The target is a bacterial SMI1/KNR4 family protein.

Target sequence: MKANLRKLVEIGSHHLGPDGARFPEDIVHMAGALHKELEELLALKNGFFVFESALHIFPLGPASEGYDLGPWNSNDLWRAEYGDMAVGSLFFAEDIFGEQFCLREGRVWRFDPETGEYERVATNLEGWARRILQNYEEETGYPLAHAWQETHGRLPLRERLLPKMPFVLGGEYNVENLYAQDAVKGMKSRAYLARQIRDLPDGAQIQFEITDD

Starting minibinder sequence: MSEEDRASLKQFLKSILAVNEEPQVQLYVREFEDGSLVIIIIDIDDGLAYMINIDPDSDVKVDIEDDGDYENFTIEVDGEEYTLRLPKKRSQ

All structures and binding outcomes here are computed predictions, and none has been measured.

The first candidate is R30K+F32W, in the binder's first strand. R30 forms a salt bridge with target E81 and rests on target Y192, while F32 contacts target E81 and K188. Predicted affinity increases, and this becomes the baseline. K30 keeps Y192 but drops the salt bridge, and W32 adds a hydrogen bond to E81, a possible benefit of its indole NH.

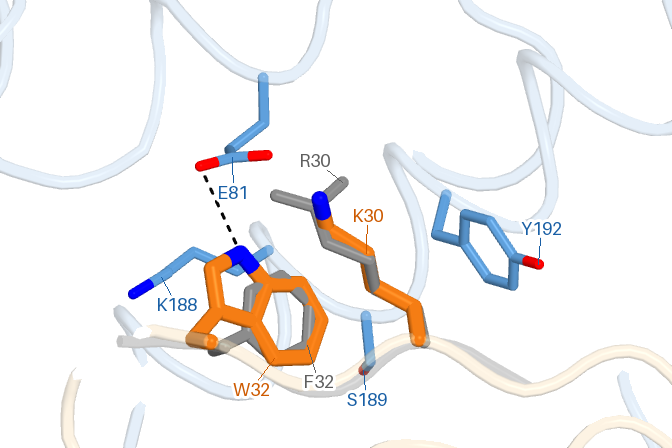
R30K+F32W near target E81, K188 and Y192, with old side chains in gray, new ones in orange and target residues in blue. Each close-up shows one of several predicted models, with close polar atoms joined by dashes; some don't hold up in repeat predictions, and the text doesn't count them.

Next is E31W+L48Y. E31, in the first strand, has no consistent target partner, and L48, in the third, lies against target M165. Computed binding goes down sharply, so the baseline stays. W31 only grazes target T211 and D212, Y48 still meets M165, and binder E81 loses its backbone hydrogen bond to target K164. The added bulk may disturb that edge of the interface.

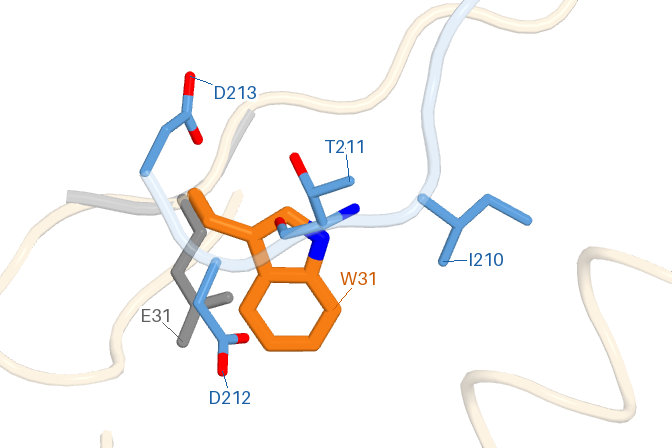
E31W beside target I210, T211, D212 and D213.

L48W+D55Y changes the same M165 contact, along with a loop aspartate that forms a salt bridge with target K185. The result is a large predicted loss, and the pair is dropped. The complex cannot be modelled reliably, so crowding at 48 and removal of the charge pair are only possible explanations.

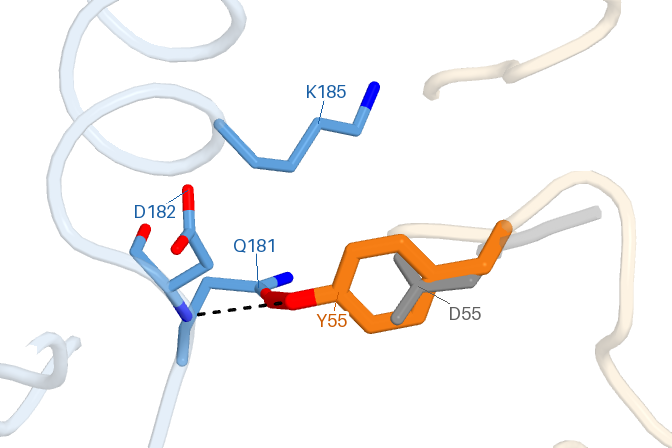
D55Y near target Q181, D182 and K185.

In P23G+Y28L, the loop proline brushes target Q205, and the first-strand tyrosine lies against target Y192, Q196, I206 and F208. This candidate is predicted to strengthen binding and becomes the baseline. G23 makes a backbone hydrogen bond to Q205, perhaps allowed by glycine's flexibility. The smaller L28 retains Y192, Q196 and I206. Either replacement could be responsible.

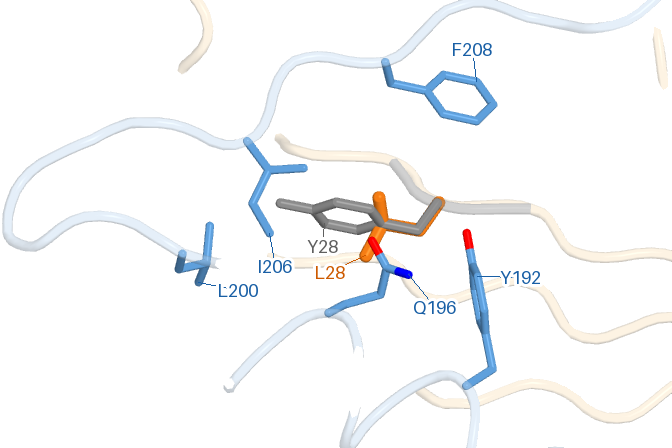
Y28L among target Y192, Q196, I206 and F208.

I42F+Y82R alters a second-strand contact with target L169 and a sixth-strand contact with target K164. Predicted affinity decreases steeply, and neither replacement is kept. No dependable binding arrangement emerges. Phenylalanine may be too large beside L169, or arginine may repel K164.

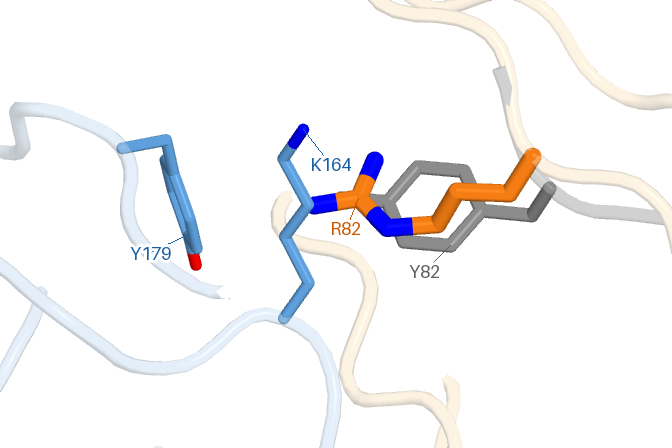
Y82R beside target K164 and Y179.

K30R+W32N returns to the first strand, where K30 rests on target Y192 and W32 contacts target E81, K188 and S189, hydrogen bonding to E81. A large predicted loss leaves the baseline in place. The binder's placement becomes uncertain. Since the starting design accommodates R30, losing the broad aromatic surface at 32 is the likelier cause.

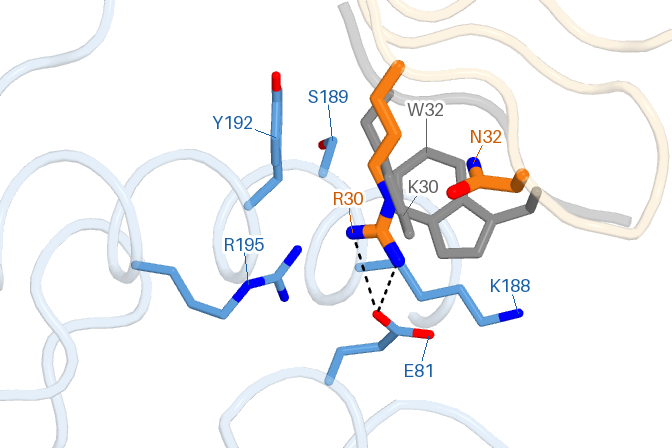
K30R+W32N near target E81, K188, S189 and Y192.

The next candidate is L27V+N53L. First-strand L27 touches target F208, while third-strand N53 hydrogen bonds to target Y179 and S189 and lies against target K185. Computed binding is about unchanged, and the baseline holds. V27 makes only faint contact, and L53 settles against target L162, Q181, K185 and S189. Nonpolar packing may offset the lost hydrogen bonds, which include backbone bonds from binder V29 and I54.

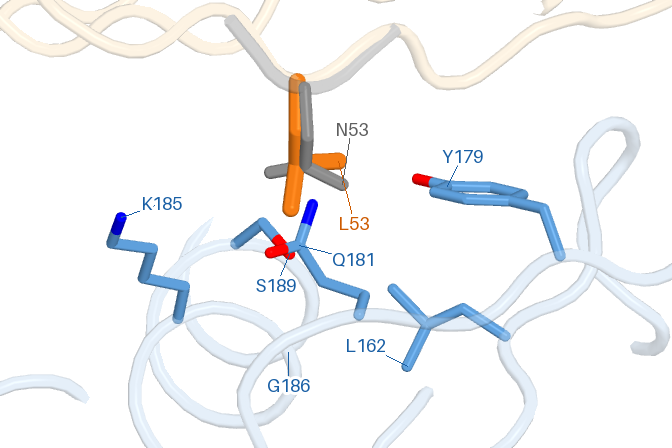
N53L among target L162, Y179, Q181, K185 and S189.

L37H+I40F lies in the second strand, where L37 skims target K185 and I40 sits against target Y192 and L193. Predicted affinity stays roughly level, so the pair is not adopted. H37 has no lasting partner, while F40 keeps both of isoleucine's, suggesting room for a larger hydrophobic group. Gains and losses elsewhere may cancel.

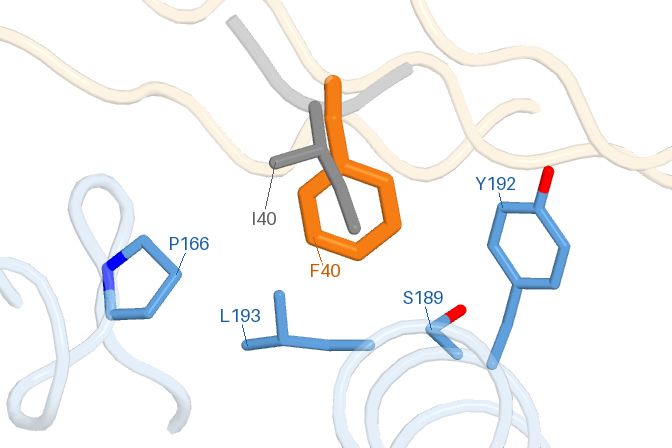
I40F near target P166, S189, Y192 and L193.

K30E+E31Y replaces the first-strand lysine on target Y192 and its neighbor, which has no regular target contact. The pair is predicted to weaken binding greatly and is discarded. E30 gains a salt bridge with target R195 but sits close to target E81, where like charges probably repel. Y31 hardly reaches target T211, and binder W32 loses its packing against target E81.

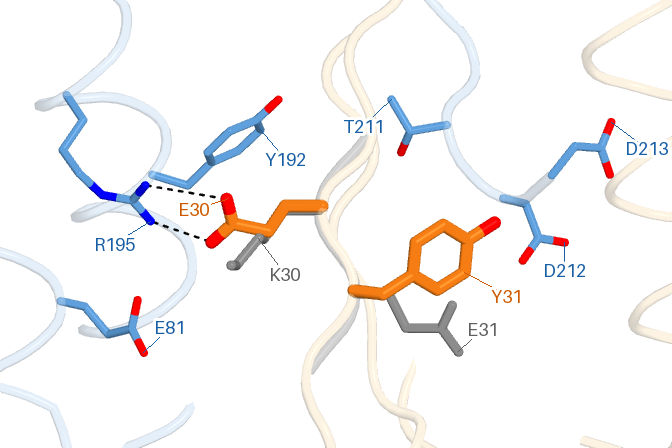
K30E+E31Y near target E81, Y192, R195 and T211.

In Q26N+E80Q, first-strand Q26 contacts target Q205 and I206 and hydrogen bonds to the I206 backbone. Sixth-strand E80 forms a salt bridge with target K164 and touches target Y179. There is little predicted change, and the baseline remains. The shorter N26 preserves the same interactions, while Q80 only brushes its partners, so this salt bridge appears dispensable.

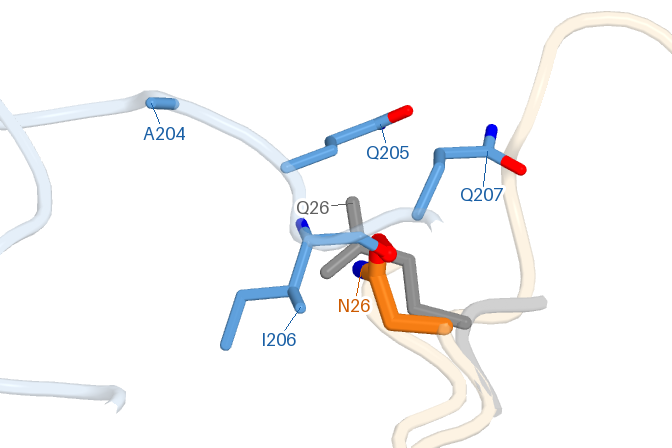
Q26N beside target A204, Q205, I206 and Q207.

L48P+M51L changes the third strand. L48 touches target M165, while M51 lies among target P166, S189, R190 and L193 and shares a backbone hydrogen bond with target K164. Computed binding goes up, making this the baseline. L51 keeps all those interactions, and P48 largely withdraws from M165. Binder Q26 gains a hydrogen bond to the backbone of target A204, while binder V29 loses one to target Y192. The contacts do not clearly explain the gain, though less flexible residues may help.

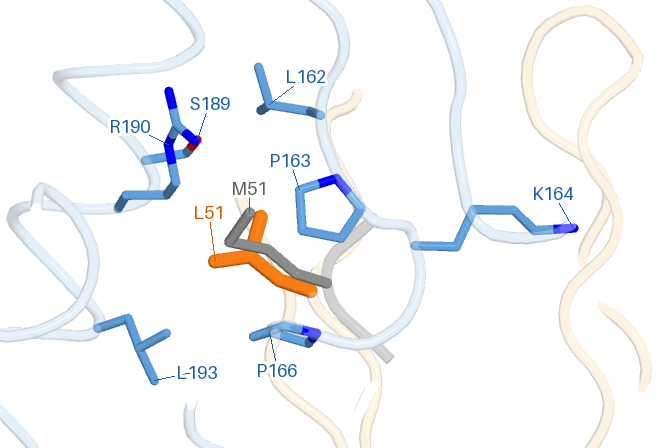
M51L among target K164, P166, S189, R190 and L193.

K14Q+I40Q follows. K14, in the first helix, rests on target I210 and forms a salt bridge with target D212, while second-strand I40 contacts target Y192 and L193. Predicted affinity decreases markedly, and the candidate is set aside. The model gives no trustworthy complex. Removing the charge pair and putting a polar amide into a hydrophobic patch could both contribute.

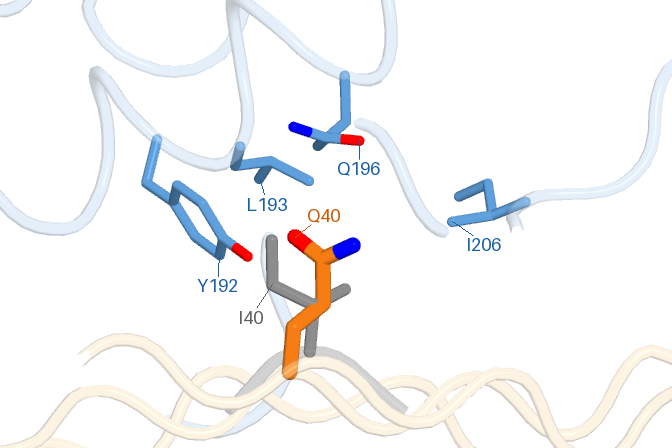
I40Q near target Y192, L193, Q196 and I206.

I40V+Y50F trims the isoleucine on target Y192 and L193 and removes the hydroxyl from a third-strand tyrosine on target M165. This gives a predicted loss, so the baseline stands. V40 no longer reaches L193, and F50 only skims target K164, M165 and P166. Looser packing at either site is a plausible cause.

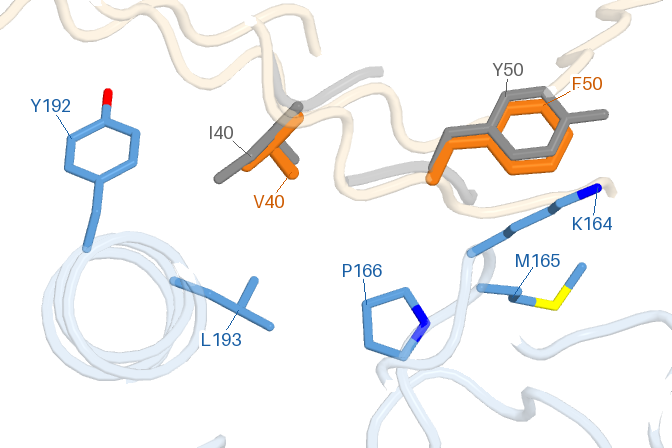
I40V+Y50F near target M165, P166, Y192 and L193.

In K10S+Y50E, the first-helix lysine contacts target I210 and D212 and hydrogen bonds to the backbone of target T211, while third-strand Y50 lies on target M165. Computed binding goes down substantially, and both replacements are dropped. S10 touches target F208 instead, binder L13 and K14 lose target I210, and E50 makes only glancing contacts. Serine may be too short to anchor the helix, and glutamate is a poor match for methionine.

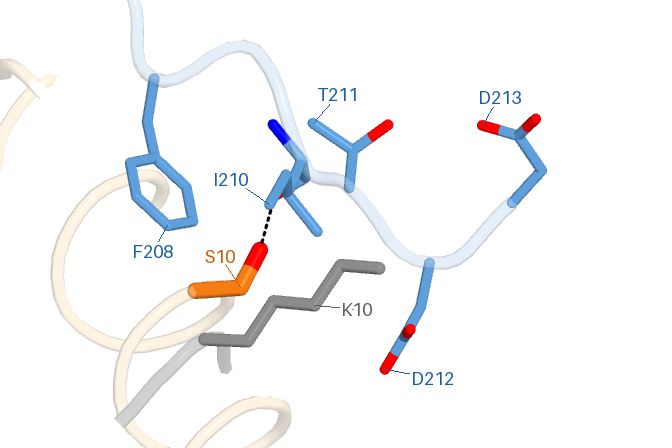
K10S near target F208, I210, T211 and D212.

L13Q+K30P changes a first-helix contact with target I210 and the first-strand contact with target Y192. The predicted loss is large, and the baseline is retained. With the binding geometry unresolved, the reason is uncertain. Glutamine makes a nonpolar contact polar, and proline, lacking a backbone NH, may disrupt the strand.

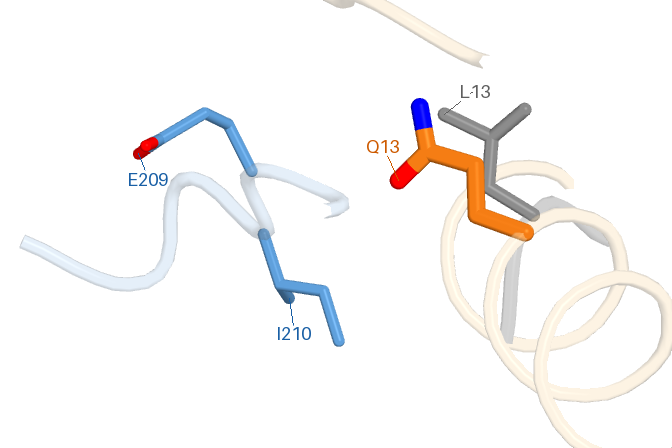
L13Q beside target E209 and I210.

The best design overall carries P23G+Y28L+R30K+F32W+L48P+M51L. Its modelled interface is well defined, and it shows a large predicted gain over the start.

Final sequence: MSEEDRASLKQFLKSILAVNEEGQVQLLVKEWEDGSLVIIIIDIDDGPAYLINIDPDSDVKVDIEDDGDYENFTIEVDGEEYTLRLPKKRSQ

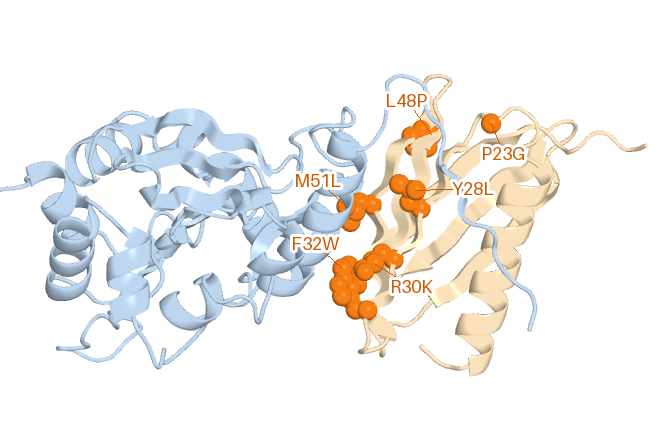
The final complex, with the target in pale blue, the binder in pale orange and side chains that differ from the start as orange spheres.

For this target, the predictions favor a largely hydrophobic sheet face against the helix bearing target S189, Y192 and L193. Binder L28, V38, I40 and L51 supply it, with isoleucine or phenylalanine apparently fitting at 40. Binder K30 and a large aromatic at 32, preferably tryptophan, cover the area around target E81, K188 and Y192. On the binder's first helix, nonpolar L13 and L17 meet target I210, while the long lysines at 10 and 14 reach target D212. Backbone hydrogen bonds link binder positions 51 and 81 to target K164, and binder Y50 and Y82 rest against target M165 and K164, respectively. Binder positions 26, 53 and 80 seem more tolerant.

The predictions disfavor aromatics at binder positions 31 and 48, smaller or polar residues at 40, glutamate or proline at 30, asparagine at 32, and giving up the helix lysines or Y50. Because every candidate pairs replacements, these single-position preferences remain inferences.